The target is the molybdopterin synthase sulfur carrier subunit from Bacillales.

Target sequence: MIRVLYFAGLRDLTGKPEEIIDRREWTVQGFMDWAKATYPEFGDKTVFVAINEEYARPDDVIQAGDTVAMIPPVSGG

Starting binder: SLKELFEEAYSELEEVAENAEDEEDREAQERIAAQFAEEFVNNPEAVEEAEENPDEAEESLNRIIQAFRREGLREGQRAMMRLLLKVMEYLQ

A model of the two together, with the target as the first chain:
Amino acid sequence: MIRVLYFAGLRDLTGKPEEIIDRREWTVQGFMDWAKATYPEFGDKTVFVAINEEYARPDDVIQAGDTVAMIPPVSGG
Amino acid sequence: SLKELFEEAYSELEEVAENAEDEEDREAQERIAAQFAEEFVNNPEAVEEAEENPDEAEESLNRIIQAFRREGLREGQRAMMRLLLKVMEYLQ
């Protein structure tokens, strides 16, 4: 299972601080596509994905037991 | 405790600076680590402020992460990302 943490303002979009997803493996790009389909407001936002403690690339693979964070760019306000 | 998380992260940043071989990297590492320390370690209200306004604390940590990233200081960036994730879990 993969645990997703939603950073600050992204929690408003999802309505939840975290989510558990029943997958053993997922590419970062696949996860981002799923997030955009699930929460359409992500589709017009630049976000970073971190796997555990590292920023990830779209072709990196999320493994079961990983913590994934969605992090917006620094907000200008 | 949240205070312990902040102090542990700062110790890690100091260790990275001590191990830097390039003086420009060491100076940048120390400067950004000092920014973190001022806001989170040497600020007696840091824990209360983070608990009262978690979104602001997370945004401040993100700014520090981006500062390390802009300087190419990968070890400092990782240390702060680790802290950010622990803080996000702690403050839920």
């Amino acid at each position: 299972m993969i645990r997703v943490l939603y950073f600050a303002g992204l929690r408003d979009l999802t309505g939840k601080p975290e989510e558990i997803i029943d997958r053993r493996e997922w590419t970062v790009q696949g996860f981002m596509d799923w997030a955009k389909a699930t929460y359409p407001e992500f589709g017009d936002k630049t976000v970073f994905v971190a796997i555990n403690e590292e920023y990830a690339r779209p072709d990196d693979v999320i493994q079961a037991g990983d913590t994934v964070a969605m992090i917006p760019p620094v907000s200008g306000g | 405790s949240l205070k312990e998380l902040f102090e542990e992260a700062y110790s890690e940043l100091e260790e990275v600076a001590e191990n830097a071989e390039d003086e420009e990297d060491r100076e940048a590492q120390e400067r950004i680590a000092a920014q973190f320390a001022e806001e989170f370690v040497n600020n007696p209200e840091a824990v209360e402020e983070a608990e009262e306004n978690p979104d602001e604390a997370e945004e401040s940590l993100n700014r520090i992460i981006q500062a390390f990233r802009r300087e190419g200081l990968r070890e400092g960036q990782r240390a702060m990302m680790r802290l950010l994730l622990k803080v996000m879990e702690y403050l839920q």

Every structure and outcome here is a computed prediction, not a measurement.

## Candidate 1: Glu59 and Leu85

Do lysine in place of Glu59 and tyrosine in place of Leu85 give the binder better affinity than the starting design, our first baseline?

Prediction: No, poorer affinity. In the baseline, Glu59 rests against the target's Phe7, and Leu85 against its Asn52 and Glu53. The mutant cannot be placed reliably on the target, so contacts offer no explanation, and neither mutation can be singled out. Both are dropped.

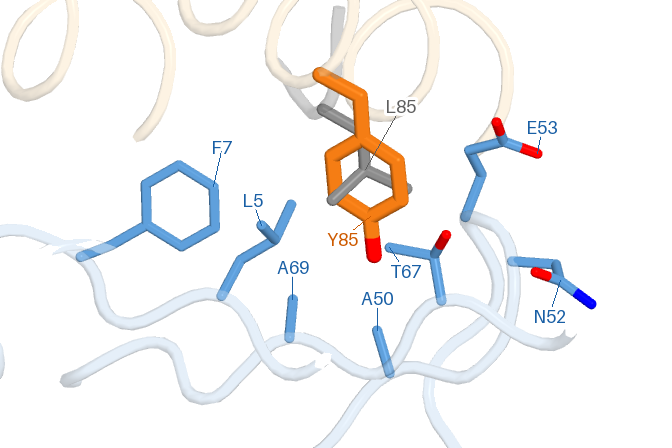
Tyrosine in place of Leu85 near target Phe7, Asn52 and Glu53, with the old side chain gray, the new one orange and target residues blue. Each close-up shows one of several predicted models, with close polar atoms joined by dashes; only those that persist from model to model count as bonds in the text.

## Candidate 2: Gln66

Is asparagine in place of Gln66 a favorable change for binding?

Prediction: No, unfavorable. From the binder's fourth helix, Gln66 hydrogen-bonds to target Tyr55 and touches target Val74. Asparagine carries the same amide on a shorter arm and may fall short, though its modelled position is too uncertain to tell. Gln66 stays.

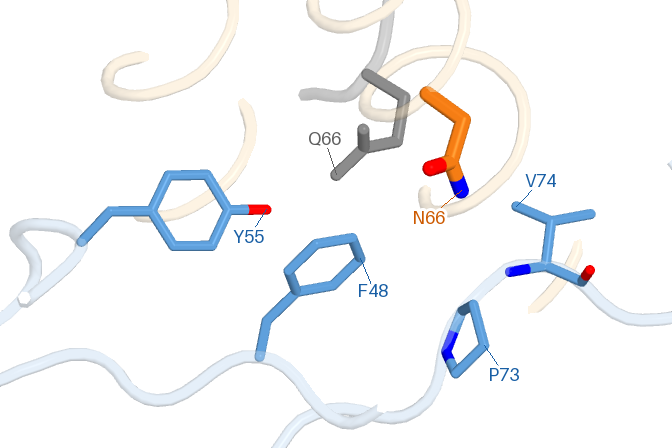
Asparagine in place of Gln66, with target Phe48, Tyr55 and Val74.

## Candidate 3: Met88

Does histidine in place of Met88 help or hurt?

Prediction: It helps a great deal. Met88, in the binder's fifth helix, lies against Leu5 and Phe7 on a target strand. Histidine keeps those contacts, adds target Pro17, and hydrogen-bonds to the Pro17 backbone and target Arg11. Its ring seems to suit a spot where greasy surface meets polar groups. This becomes the baseline.

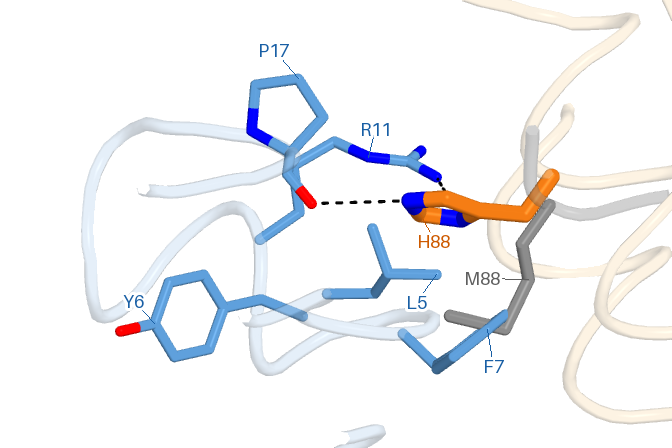
Histidine in place of Met88, with target Leu5, Phe7, Arg11 and Pro17.

## Candidate 4: Arg78

If we swap in asparagine in place of Arg78, does the binder hold on any differently?

Prediction: Yes, its hold weakens. Arg78, on the fifth helix, forms a salt bridge with Glu54 in an acidic target loop. Asparagine still hydrogen-bonds to Glu54, but a neutral amide is probably a poor substitute for a positive charge here. Arg78 stays.

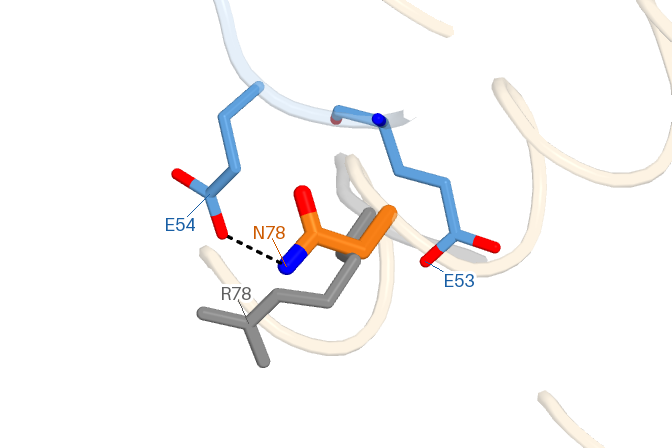
Asparagine in place of Arg78, beside target Glu53 and Glu54.

## Candidate 5: Met81

Does lysine in place of Met81 give better affinity than the baseline has?

Prediction: No, far poorer affinity. Met81 reaches from the fifth helix to nestle among the target's Glu53, Tyr55 and Ile71. No dependable arrangement emerges for the lysine variant. A likely reason is the cost of burying a charge against aromatic and aliphatic side chains, even with a glutamate nearby. Met81 stays.

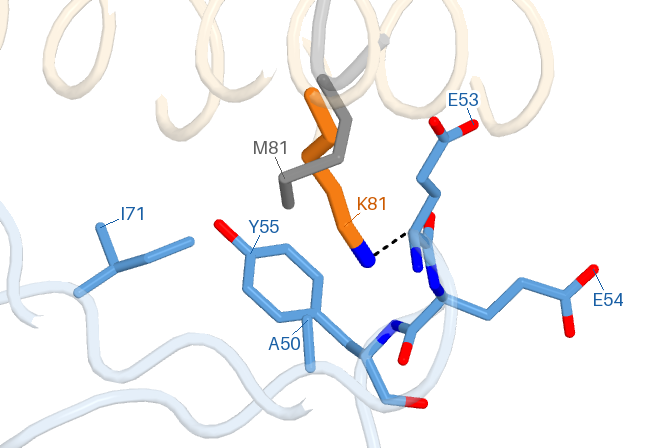
Lysine in place of Met81, among target Ala50, Glu53, Tyr55 and Ile71.

## Candidate 6: Asp55

Would asparagine in place of Asp55 be favorable for binding?

Prediction: Yes, favorable. The binder's Asp55, on the fourth helix, touches target Ala8 and forms a salt bridge with Arg11, but it also sits near the target's negatively charged Asp12. Asparagine keeps the Ala8 contact and hydrogen-bonds to both charged residues, so relieving the repulsion appears to be worth the lost bridge. Binder Gln92 also gains a hydrogen bond to target Glu18. Asn55 joins His88 in the baseline.

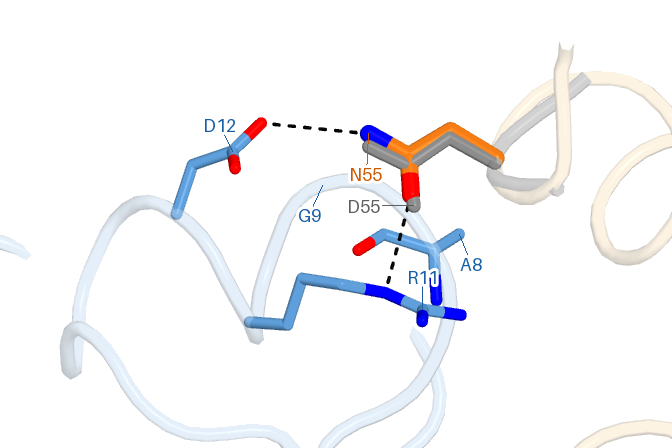
Asparagine in place of Asp55, with target Ala8, Arg11 and Asp12.

## Candidate 7: Glu59

Does leucine in place of Glu59 help or hurt?

Prediction: It hurts. Glu59 only grazes target Ala8, while leucine settles against it. Elsewhere, binder Glu58 shifts from target Ala8 to Phe7, binder Asn62 gains contacts with target Tyr55 and Ile71, and binder Arg74 loses its salt bridge to target Glu54. These mixed changes do not clearly explain the decline. Glu59 stays.

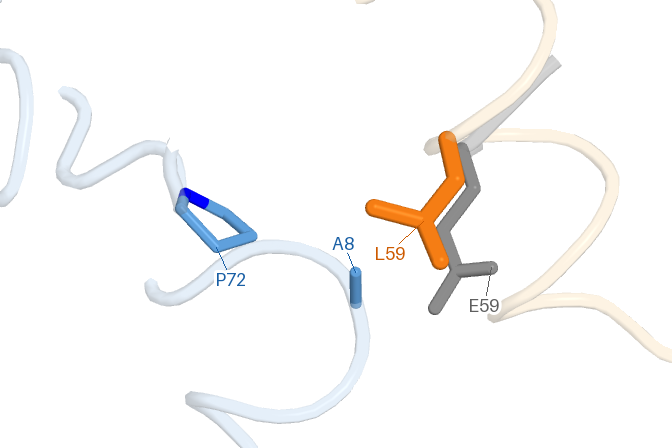
Leucine in place of Glu59, near target Ala8 and Pro72.

## Candidate 8: Gln66

With phenylalanine in place of Gln66, does the binder hold on any differently?

Prediction: Not really; about the same as before. The ring gives up glutamine's hydrogen bond to target Tyr55 and lies against the target's Phe48, Tyr55 and Val74. Binder Arg78 also loses its salt bridge to target Glu53. The added nonpolar contact may just offset these losses. The baseline keeps Gln66.

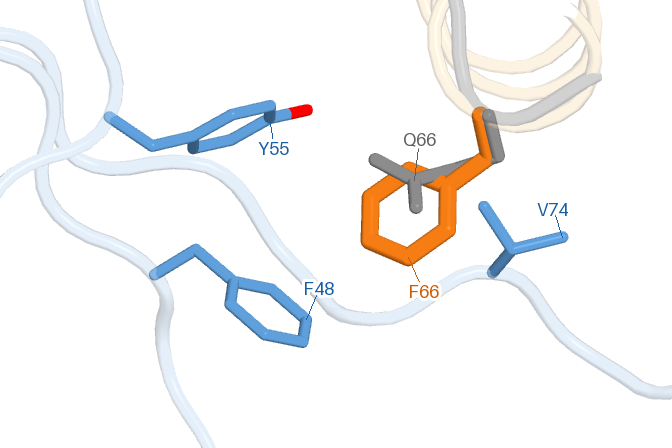
Phenylalanine in place of Gln66, with target Phe48, Tyr55 and Val74.

## Candidate 9: Arg78

Now that the baseline carries Asn55, does asparagine in place of Arg78 give better affinity?

Prediction: No, far poorer affinity. Here Arg78 forms salt bridges with both Glu53 and Glu54 of the target, and asparagine hardly reaches either. Binder Arg82 loses its bridge to Glu53 too, which may be why the penalty is larger than before. The mutation is dropped.

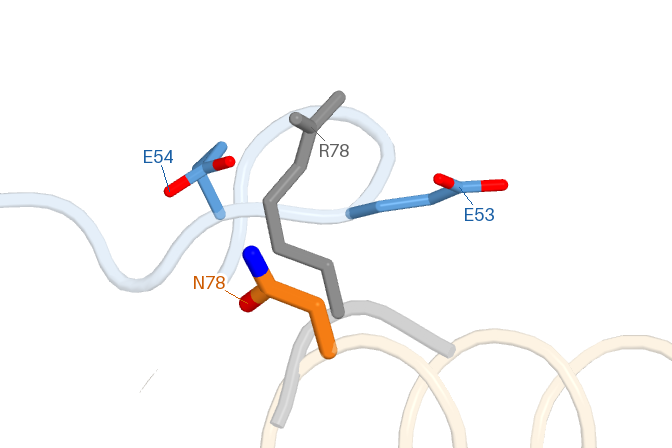
Asparagine in place of Arg78, with target Glu53 and Glu54.

## Candidate 10: Pro54 and Asn55

Is it favorable to combine glutamine in place of Pro54 with aspartate in place of Asn55?

Prediction: No, unfavorable. Glutamine makes fuller contact with target Arg11 than proline does. Aspartate restores the Arg11 salt bridge but puts a negative charge back beside target Asp12, and binder Gln92 loses its hydrogen bond to target Glu18. Candidate 6 makes aspartate the likelier cause, though this pair cannot isolate it. Neither mutation is kept.

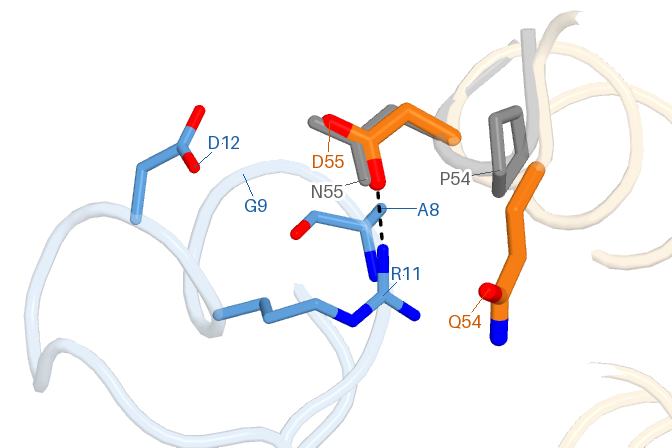
Glutamine in place of Pro54 and aspartate in place of Asn55, with target Ala8, Arg11 and Asp12.

## Candidate 11: His88

Does asparagine in place of His88 help or hurt?

Prediction: It hurts badly. In this baseline, histidine covers target Leu5, Phe7 and Pro17 and hydrogen-bonds to the Pro17 backbone. Asparagine keeps only Phe7, and the bond from binder Gln92 to target Glu18 also disappears. Polarity without the ring's size seems insufficient. His88 stays.

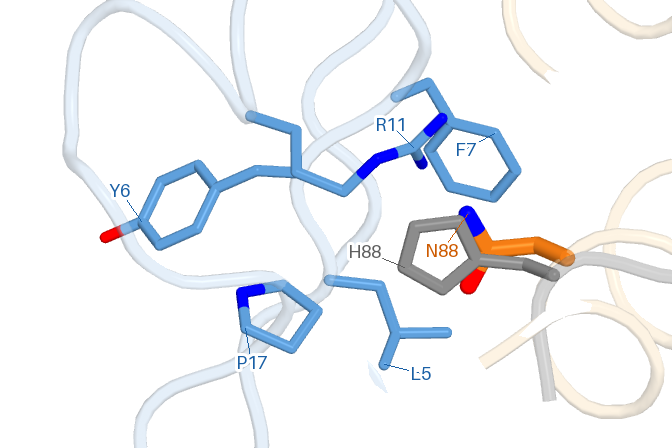
Asparagine in place of His88, with target Leu5, Phe7 and Pro17.

## Candidate 12: Pro54 and Glu89

If we put glutamine in place of Pro54 and aspartate in place of Glu89, does the binder's hold change?

Prediction: Yes, it holds on better. Gln54 leans on target Arg11, which proline only brushes. Asp89, like the glutamate before it, forms a salt bridge with target Arg3 while sitting near the like-charged target Glu18. Binder Leu84 picks up target Ile71, binder Glu58 moves its packing from target Ala8 to Phe7, and binder Gln92 loses its bond to Glu18. The gain cannot be assigned to either mutation alone, and both enter the baseline.

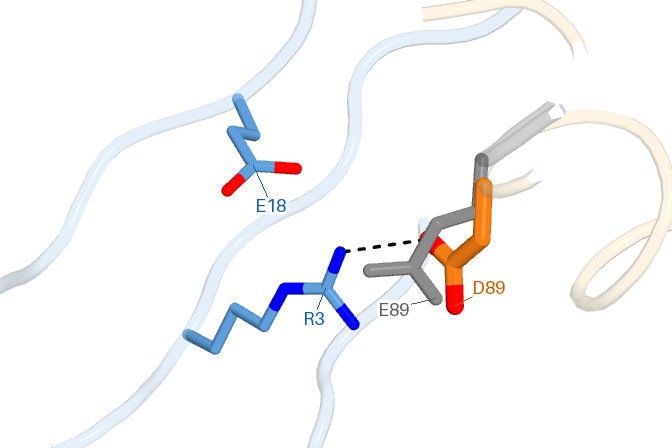
Aspartate in place of Glu89, with target Arg3 and Glu18.

## Candidate 13: Arg78

Does asparagine in place of Arg78 give better affinity than this updated baseline has?

Prediction: No, poorer affinity. Arginine lies along target Glu53 and Glu54 and pairs with both charges, whereas asparagine scarcely meets them. The acidic loop again appears to prefer a long, positive side chain. Arg78 stays.

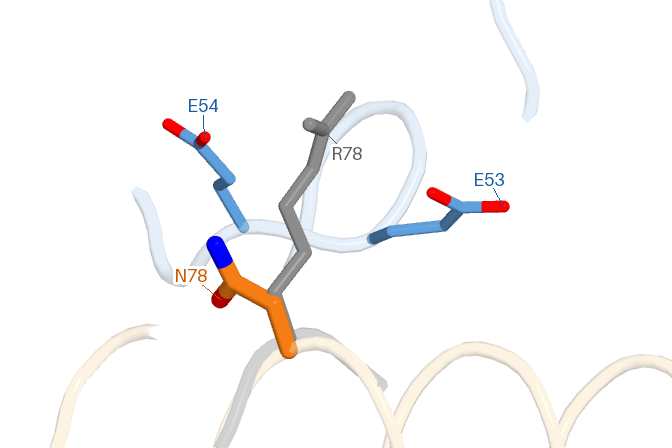
Asparagine in place of Arg78, next to target Glu53 and Glu54.

## Candidate 14: Glu59

Is lysine in place of Glu59, on its own, a favorable change?

Prediction: Neutral, neither favorable nor harmful. Lysine rests on target Ala8, which glutamate only skims. Leucine also made that contact without benefit, so it seems to be worth little. The result casts suspicion on the tyrosine in candidate 1, although the baseline has changed since then. Glu59 stays.

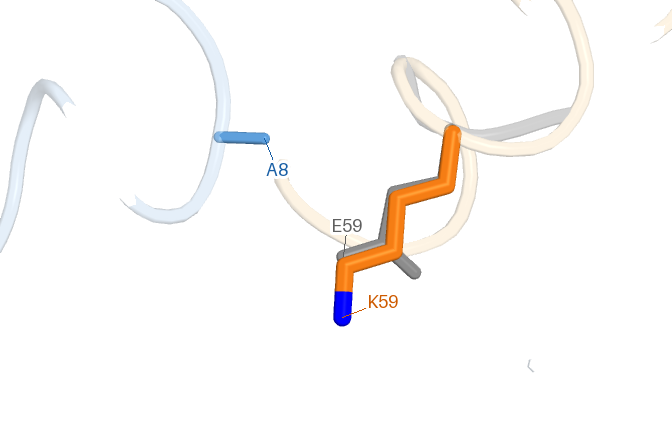
Lysine in place of Glu59, beside target Ala8.

## Candidate 15: Asn55 and Arg69

Do aspartate in place of Asn55 and alanine in place of Arg69 help or hurt?

Prediction: Together they hurt severely. Aspartate again pairs with target Arg11 at the price of a like charge beside target Asp12. Farther along the fourth helix, alanine gives up Arg69's contact with target Tyr55. Binder His88 also loses its hydrogen bond to the backbone of target Pro17. Both mutations may contribute, and neither is kept.

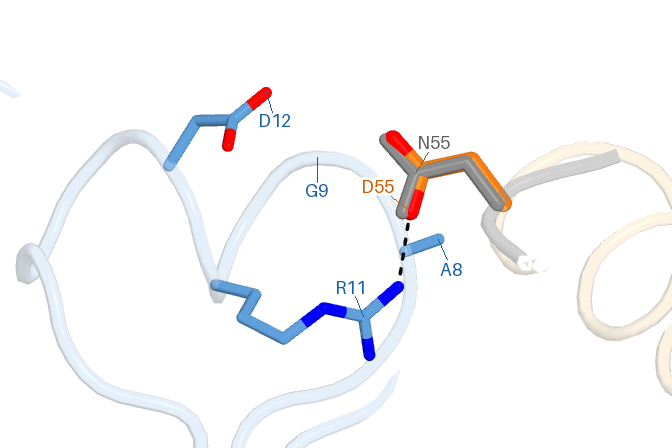
Aspartate in place of Asn55, with target Ala8, Arg11 and Asp12.

## Candidate 16: His88

With serine in place of His88, does the binder hold on any differently?

Prediction: Yes, its hold is much weaker. Serine touches target Phe7 but loses histidine's contacts with target Leu5 and Pro17, including the backbone hydrogen bond. Like asparagine, it is probably too small to span the site. His88 stays.

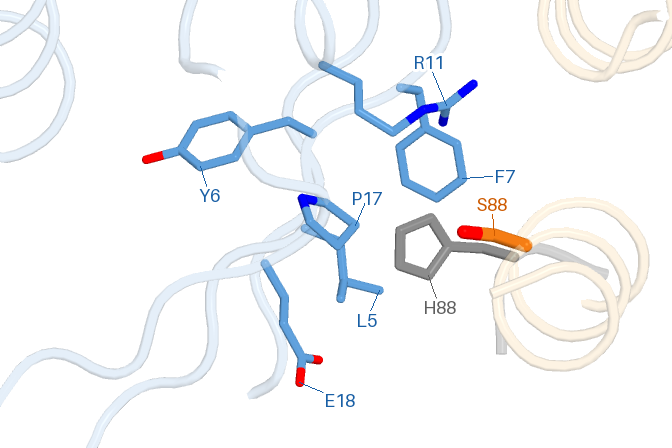
Serine in place of His88, with target Leu5, Phe7 and Pro17.

## Candidate 17: Arg69

Does methionine in place of Arg69 give better affinity than the baseline has?

Prediction: No, poorer affinity. Both side chains lie against target Tyr55, so the local contacts do not explain the difference. The distant hydrogen bond from binder His88 to the backbone of target Pro17 is lost, which may play a part. Arg69 stays.

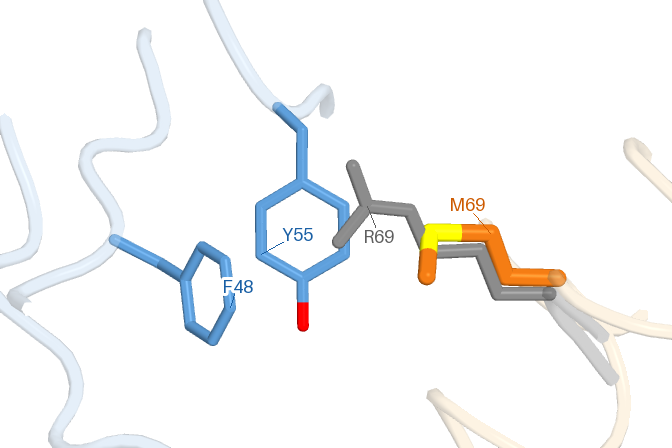
Methionine in place of Arg69, with target Phe48 and Tyr55.

## What this target wants

The best design is candidate 12, predicted to bind far better than the start and with a confidently modelled interface. It carries glutamine in place of Pro54, asparagine in place of Asp55, histidine in place of Met88 and aspartate in place of Glu89.

Final binder: SLKELFEEAYSELEEVAENAEDEEDREAQERIAAQFAEEFVNNPEAVEEAEENQNEAEESLNRIIQAFRREGLREGQRAMMRLLLKVHDYLQ

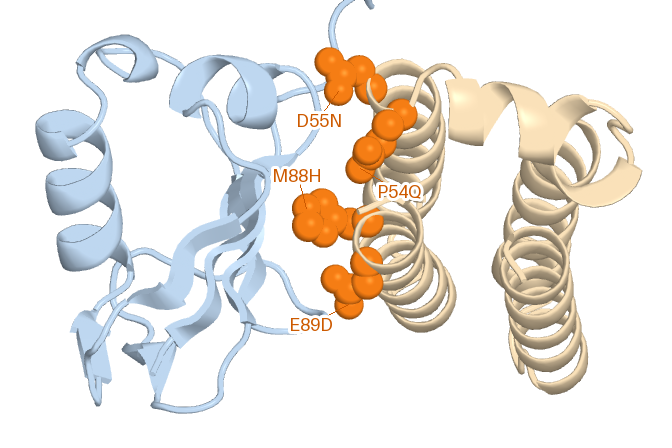
The final complex, with the target pale blue, the binder pale orange and side chains that differ from the start as orange spheres.

The predictions favor a binder whose fourth and fifth helices cover the target's nonpolar patches and complement the charges around them. On the fifth helix, that means uncharged Met81 against target Ala50, Tyr55 and Ile71, with Leu84 and Leu85 on target Phe7. Position 88 does best with histidine, which combines broad contact with a hydrogen bond to the backbone of target Pro17. Long, positive Arg78 and Arg82 meet the target's acidic loop, while an acidic residue at 89 pairs with target Arg3.

On the fourth helix, the predictions favor a neutral hydrogen-bonding side chain at 55, facing target Arg11 and Asp12. Position 66 accepts glutamine or phenylalanine, both able to reach target Tyr55 and Val74, and position 69 prefers arginine. Binder Glu58 and Asn62 hydrogen-bond to the target backbone, though no mutation tests them. Gln54 and Asp89 are supported only as a pair, and nothing tried at 59 brings a gain.

The changes to avoid, by these predictions, are lysine at 81, a negative charge at 55, and short polar side chains at 66, 78 or 88.